The target is a ricin B lectin domain-containing protein from Zooshikella ganghwensis, possibly just one domain of it: MKKYISSIAISLALVGAGLSANSYAADAVTIRSASLVATTSGSNLDLYHLYLRDTGTKELYLRRDAYADWTLKSVGGGWFNIVSIHRPSGCIYDSSGSDLAKYDSSCNSDSPRAEWKLQLVNNDFKIVNKLGRCLELHPDRMRLKAVACKPNKLQQFRVY

The starting design is a 63-residue minibinder: MIKLSYKKGLLPYAFQELEANNVPKERADELLELLKEKIGKITQEEFQELIDQTIEEDREAKQ

A model of the two together, with the target as the first chain:
């Protein structure tokens, strides 16, 4: 009775799998600020989330329109590179000197500056590299920073 | 208790935790397929318990 199940499960997995053999982190994700950003529109205050977008530049910008631009590509040990689906040879790295996160068009995938992990905080994530530095929203410029980790909401993102 | 579509971000997080705890790829893939079905239908606590249980079962199997 019990042995009857395993053969059927194997067959169904093969039929259902198709071309899914490669990676479980292959689907692109949206990276949204946890915080709301304020701007004025006429006499009213507008509040909205910002989304990390690939704008084709080395600098990393956030925009108001949601899109799943990013894959989290495993590099082992629970670390990943953050890779744009539009520029898949590159990755996000901690530039260090300017406190900006930047996109390196030729990813140095095993650099501690380019290896990130998700740290769960309620329903959001801090995104922390091997140097112990965090991605941070810079709302005035709609830019992404890589800075010392702090317990603030500007360093928290919804990833979905 | 937001049912928001945090499911995609939860899958990379689950893989991250499984890989960091040396769970074999085949076993991690099985859990991730299950989680794809369950996300949106279970709580975050239940999600974490499935990850933790899989890690513990793998450790016991390796003893």
């Amino acid at each position: 009775m019990k042995k009857y199940i395993s053969s059927i499960a194997i067959s169904l997995a093969l039929v259902g799998a198709g071309l899914s053999a490669n990676s479980y982190a292959a689907d692109a994700v949206t990276i949204r600020s946890a915080s709301l950003v304020a701007t004025t529109s006429g006499s009213n205050l507008d509040l909205y989330h910002l989304y990390l977008r690939d704008t084709g530049t080395k600098e990393l910008y956030l925009r108001r329109d949601a899109y799943a631009d990013w894959t989290l590509k495993s590099v082992g040990g629970g670390w990943f590179n953050i890779v744009s689906i539009h520029r898949p040879s590159g990755c996000i790295y901690d530039s260090s000197g300017s406190d900006l996160a930047k996109y390196d068009s030729s990813c140095n995938s095993d650099s501690p500056r380019a290896e990130w992990k998700l740290q769960l905080v309620n329903n959001d994530f801090k995104i922390v590299n091997k140097l112990g530095r965090c991605l941070e929203l810079h709302p005035d410029r709609m830019r992404l920073k890589a800075v010392a980790c702090k317990p603030n909401k500007l360093q928290q993102f919804r990833v979905y | 208790m937001i049912k928001l579509s945090y499911k995609k971000g939860l899958l990379p997080y689950a893989f991250q935790e499984l890989e960091a705890n040396n769970v074999p790829k085949e076993r991690a893939d099985e859990l991730l397929e299950l989680l794809k079905e369950k996300i949106g239908k279970i709580t975050q606590e239940e999600f974490q318990e499935l990850i933790d249980q899989t890690i513990e079962e793998d450790r016991e199997a390796k003893q």

The site lies mostly on the target's strands. The binder's first helix sets P12 against target L72, Y13 against L118, L120 and F125, Q16 against K117 and L118, and E19 against S74 and the glycines G76 to G78. Its second helix reaches target Y24, and its third meets L120 and N122. All structures and effects here come from computation, with designs judged by interface scores and not by experiment. Each variant is built on the best design so far, called the reference.

The first variant changes Y to F at position 6, in a binder loop, and is predicted to be harmless. The tyrosine only grazes target R158, V159 and Y160, and the phenylalanine finds no lasting partner as the pose shifts. The starting design remains the reference.

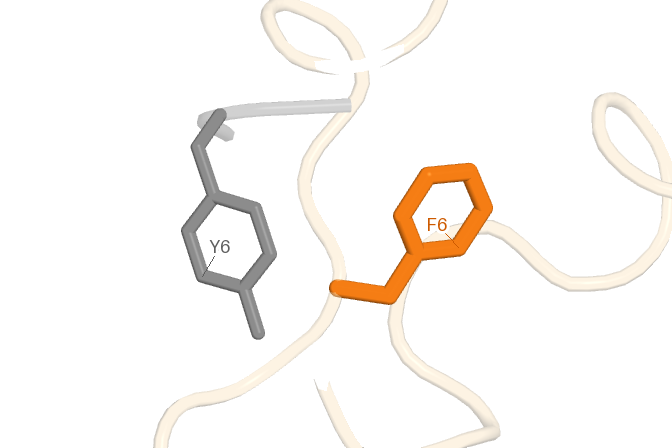
Y to F at position 6, with the old side chain gray and the new one orange; target residues, blue in close-ups, are too distant to appear here. Here and below, any dashes link polar atoms that lie close in one sampled model; some don't hold up in repeat predictions, and the text doesn't count them.

Changing E to T at position 19 together with Q to L at position 44 weakens predicted binding. Binder E19 had hydrogen bonds to target S74 and the G78 backbone, and Q44 had one to the N122 backbone. The variant cannot be placed reliably, so neither change can be singled out.

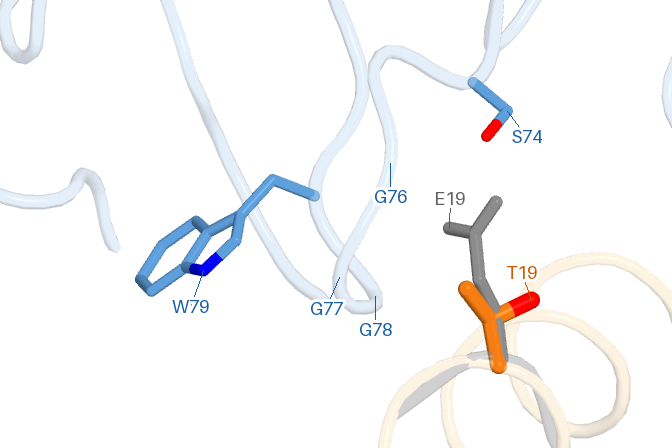
E to T at position 19, overlaid on the earlier pose beside target S74 and G76 to W79.

With L to Y at position 10, in the first helix, the design is superior by the score and becomes the reference. The leucine merely brushed target F125, whereas the tyrosine rests against it and hydrogen-bonds to the N123 backbone. An aromatic ring probably covers this patch better.

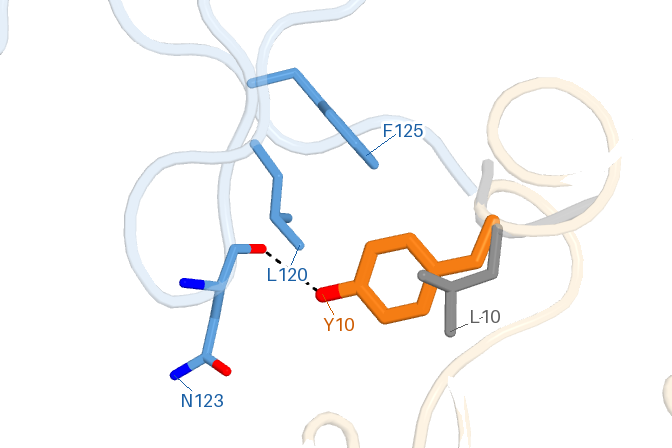
L to Y at position 10, with target L120, N123 and F125.

Changing L to V at position 4 leaves predicted binding about level and is not kept. The pose moves, but neither side chain engages the target steadily from this loop.

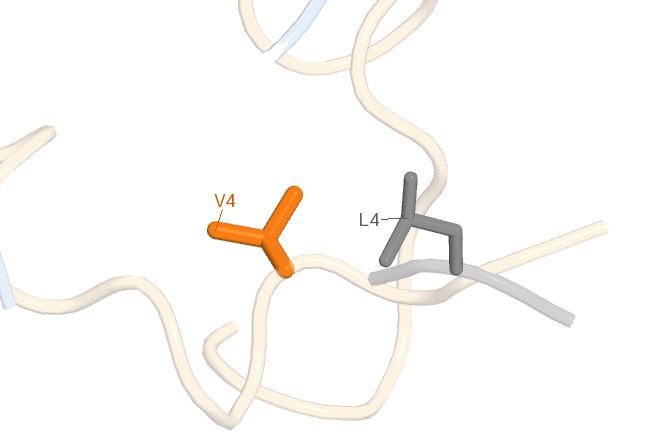
L to V at position 4, with no target residue near enough to draw.

A change of E to K at position 19 is predicted to be very harmful, and no dependable pose emerges. The glutamate lay along the target's glycines and bonded to S74 and G78. Lysine's side chain cannot accept hydrogen bonds, which may be why it fails to substitute.

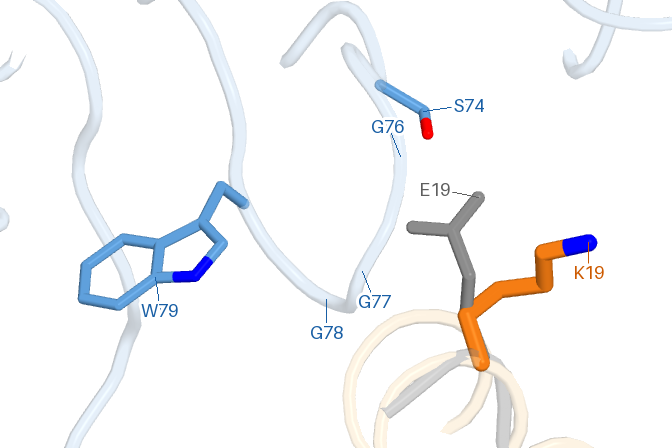
E to K at position 19, overlaid on the earlier pose near target S74 and G76 to W79.

Predicted binding is much weaker with F to G at position 15. The ring had leaned on target Y24 and S74, and without it the binder's placement is uncertain. Glycine removes that surface and may also loosen the first helix.

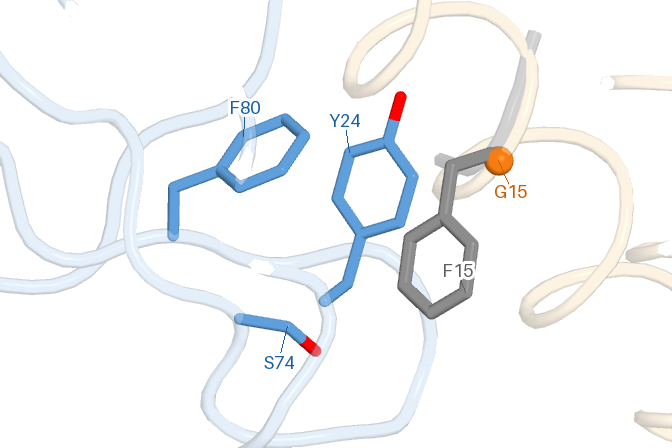
F to G at position 15, overlaid on the earlier pose with target Y24, S74 and F80.

In the third helix, Q to V at position 44 is predicted to be helpful and is carried forward. Valine gives up the hydrogen bond to the target's N122 backbone but nestles against L120, N122 and N123. A compact nonpolar group seems to suit this spot better than a flexible amide.

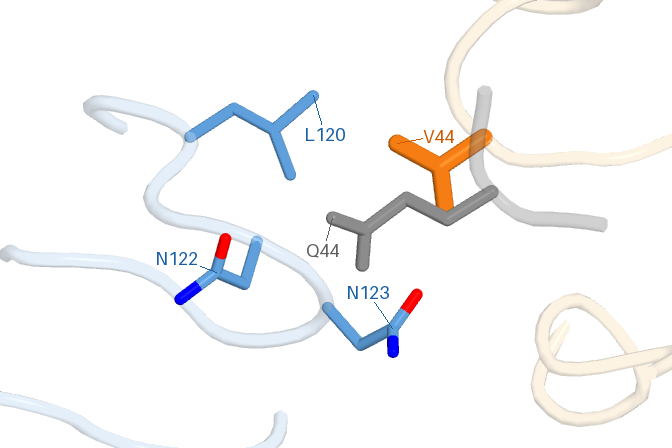
Q to V at position 44, with target L120, N122 and N123.

Combining Y to L at position 10 with D to E at position 29 is far inferior by the score. Leucine still meets target F125 but loses the bond to N123, while binder E29, in the second helix, picks up target I5. The pose shifts, breaking binder G9's backbone hydrogen bond to target V159 and parting binder V44 from N123. Losing the ring probably contributes, though the changes are not separated.

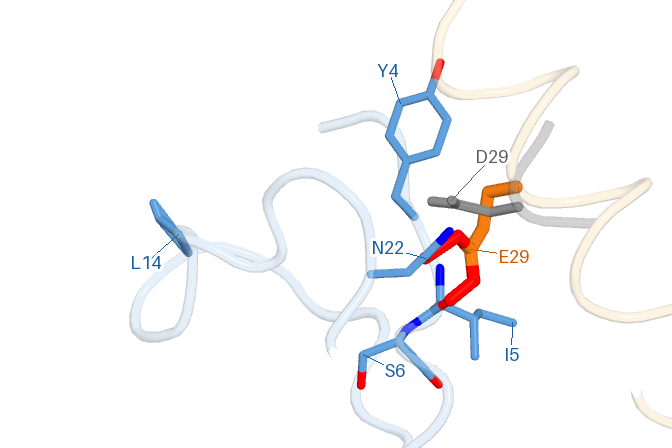
D to E at position 29, with target Y4, I5, S6, L14 and N22.

Changing F to M at position 15 makes predicted binding far weaker. Phenylalanine lay against target S74, but methionine holds no stable contact, and in the altered pose binder E19 no longer lies on target G76 and G78. Taken with the glycine result, this suggests the position needs a rigid, bulky ring.

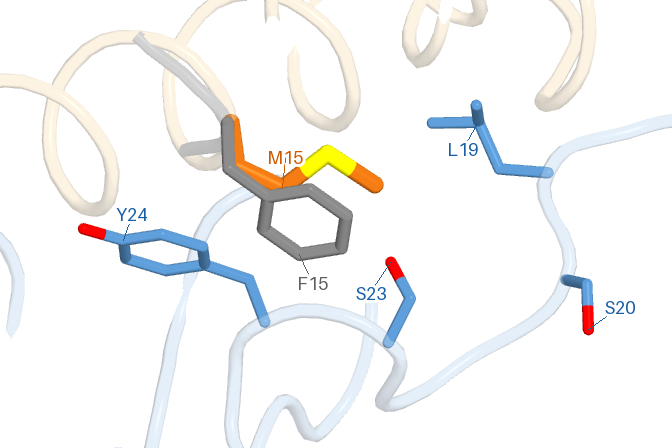
F to M at position 15, with target L19, S20, S23 and Y24.

The variant with G to R at position 9 is far inferior by the score and has no trustworthy pose. Glycine brings the first helix close enough to bond backbone to backbone with target V159, likely leaving little room for arginine.

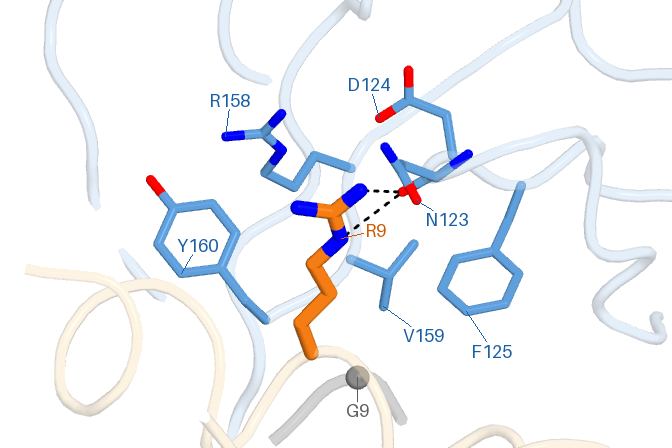
G to R at position 9, with target N123 to F125 and R158 to Y160.

Together, L to M at position 32 and Q to M at position 48 are predicted to be harmful. Binder M32 keeps the contact with target Y24, and M48 settles on target L120, which the glutamine only skimmed. However, binder V44 loses both L120 and N123, so the third helix may be trading a better contact for a poorer one.

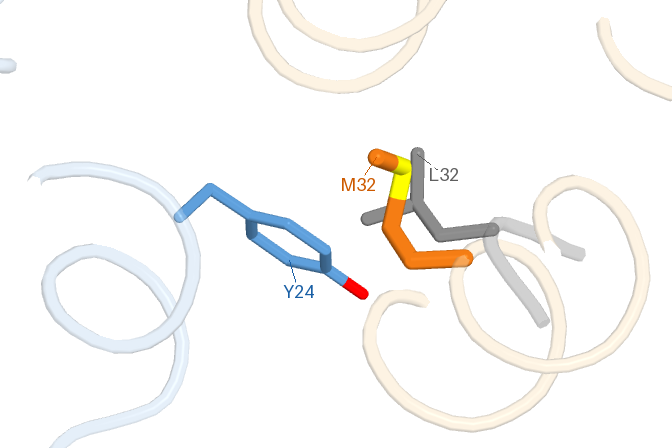
L to M at position 32, beside target Y24.

Pairing E to F at position 19 with L to W at position 32 gives much weaker predicted binding and no credible placement. Phenylalanine cannot make glutamate's hydrogen bonds, and tryptophan may crowd target Y24, where the leucine sat. Either could be responsible, though every variant lacking binder E19 has lost ground.

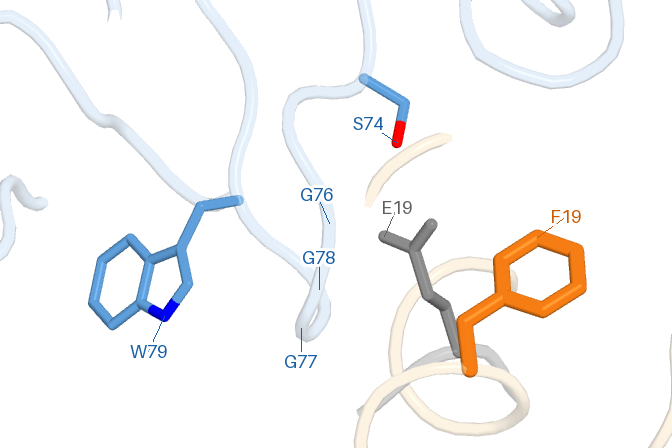
E to F at position 19, overlaid on the earlier pose by target S74 and G76 to W79.

With S to E at position 5 and P to L at position 12, predicted binding is much stronger, and both enter the reference. Proline touched only target L72, whereas leucine spans Y24, L72 and F80. In the binder's loop, E5 grazes target Y160 where serine had no steady partner, and Y6 gains a hydrogen bond to target R158. Replacing a proline inside a helix plausibly steadies it, but neither change is tested alone.

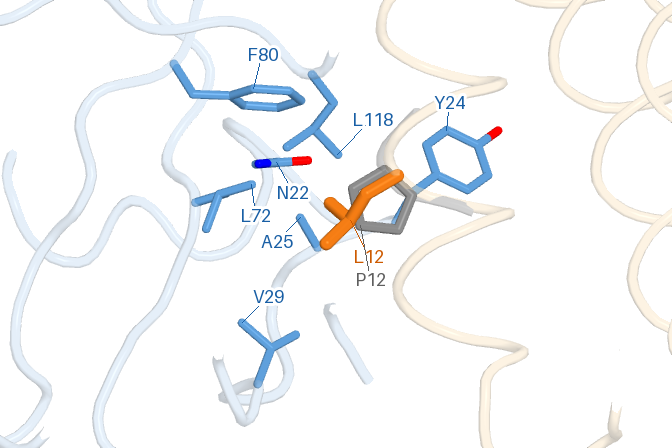
P to L at position 12, among target residues including Y24, L72 and F80.

The combination of E to Q at position 5 and G to I at position 9 is inferior by the score. Binder residue 5 still only skims target Y160. Isoleucine contacts target V29, F125, V159 and Y160, but the binder shifts and loses its hydrogen bonds to the V159 and N123 backbones. As with arginine, bulk here appears to spoil the helix's close fit.

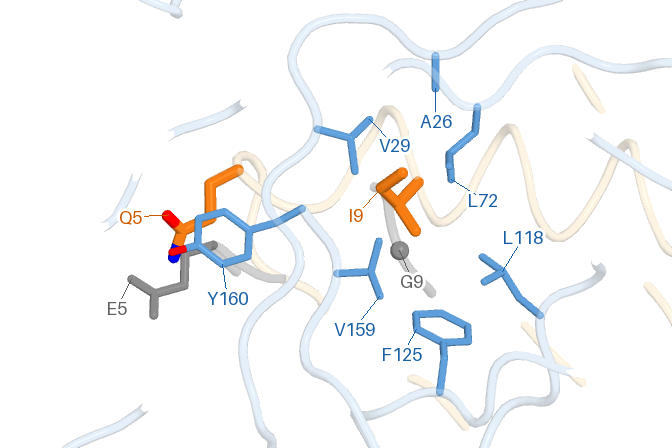
G to I at position 9 and E to Q at position 5, with target residues including V29, F125, V159 and Y160.

Changing D to N at position 29 is predicted to be harmless, and the reference stands. Aspartate had no steady partner and asparagine only brushes target S20 and A21, consistent with a peripheral position.

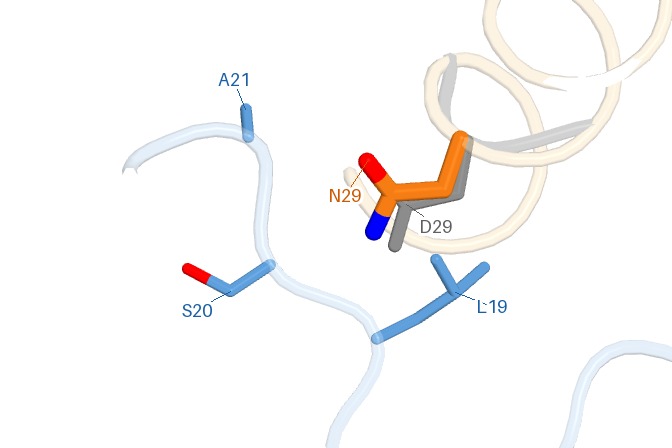
D to N at position 29, with target L19, S20 and A21.

Predicted binding is about the same with Y to F at position 10, so tyrosine stays. Phenylalanine lies against target L120, N123 and F125 without the hydrogen bond to N123, and binder G9's bond to target V159 also goes. The ring therefore seems to matter more than the hydroxyl.

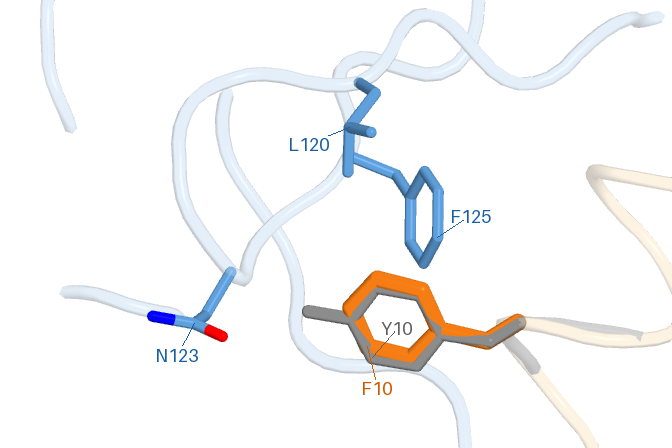
Y to F at position 10, with target L120, N123 and F125.

A change of L to I at position 12 is roughly equal by the score and is not adopted. In a shifted pose, isoleucine retains target L72 but not Y24 or F80. The contacts do not explain the tie; perhaps a nonpolar residue other than proline is enough.

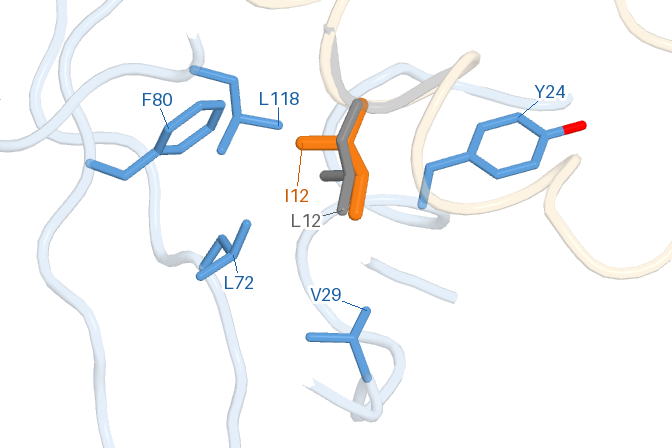
L to I at position 12, with target Y24, V29, L72, F80 and L118.

The best design, far superior to the start by the score and with a confidently predicted interface, carries S to E at position 5, L to Y at position 10, P to L at position 12 and Q to V at position 44: MIKLEYKKGYLLYAFQELEANNVPKERADELLELLKEKIGKITVEEFQELIDQTIEEDREAKQ

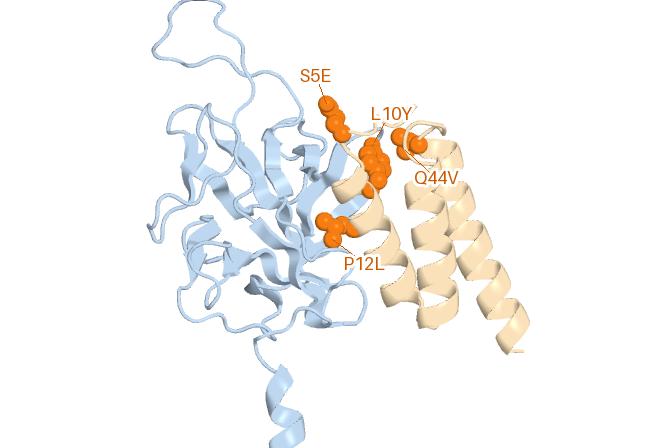
The final complex, with the target pale blue, the binder pale orange and the side chains that differ from the start as orange spheres.

For this target, the predictions favor a first helix lying close against the strands. On the binder, that means glycine at 9 beside target V159, an aromatic ring at 10 against F125, leucine or isoleucine at 12 on L72, phenylalanine at 15 by S74 and F80, and glutamate at 19 bonding to S74 and G78. Binder Y6, K8, Y13 and Q16 also line the interface, though the last three were never varied. From the other helices, binder L32 covers target Y24, and a compact valine at 44 suits target L120 and N123.

The predictions disfavor bulk at binder position 9, losing the ring at 15 and replacing the glutamate at 19. Less certainly, they also disfavor proline at 12 and the methionine pair at 32 and 48.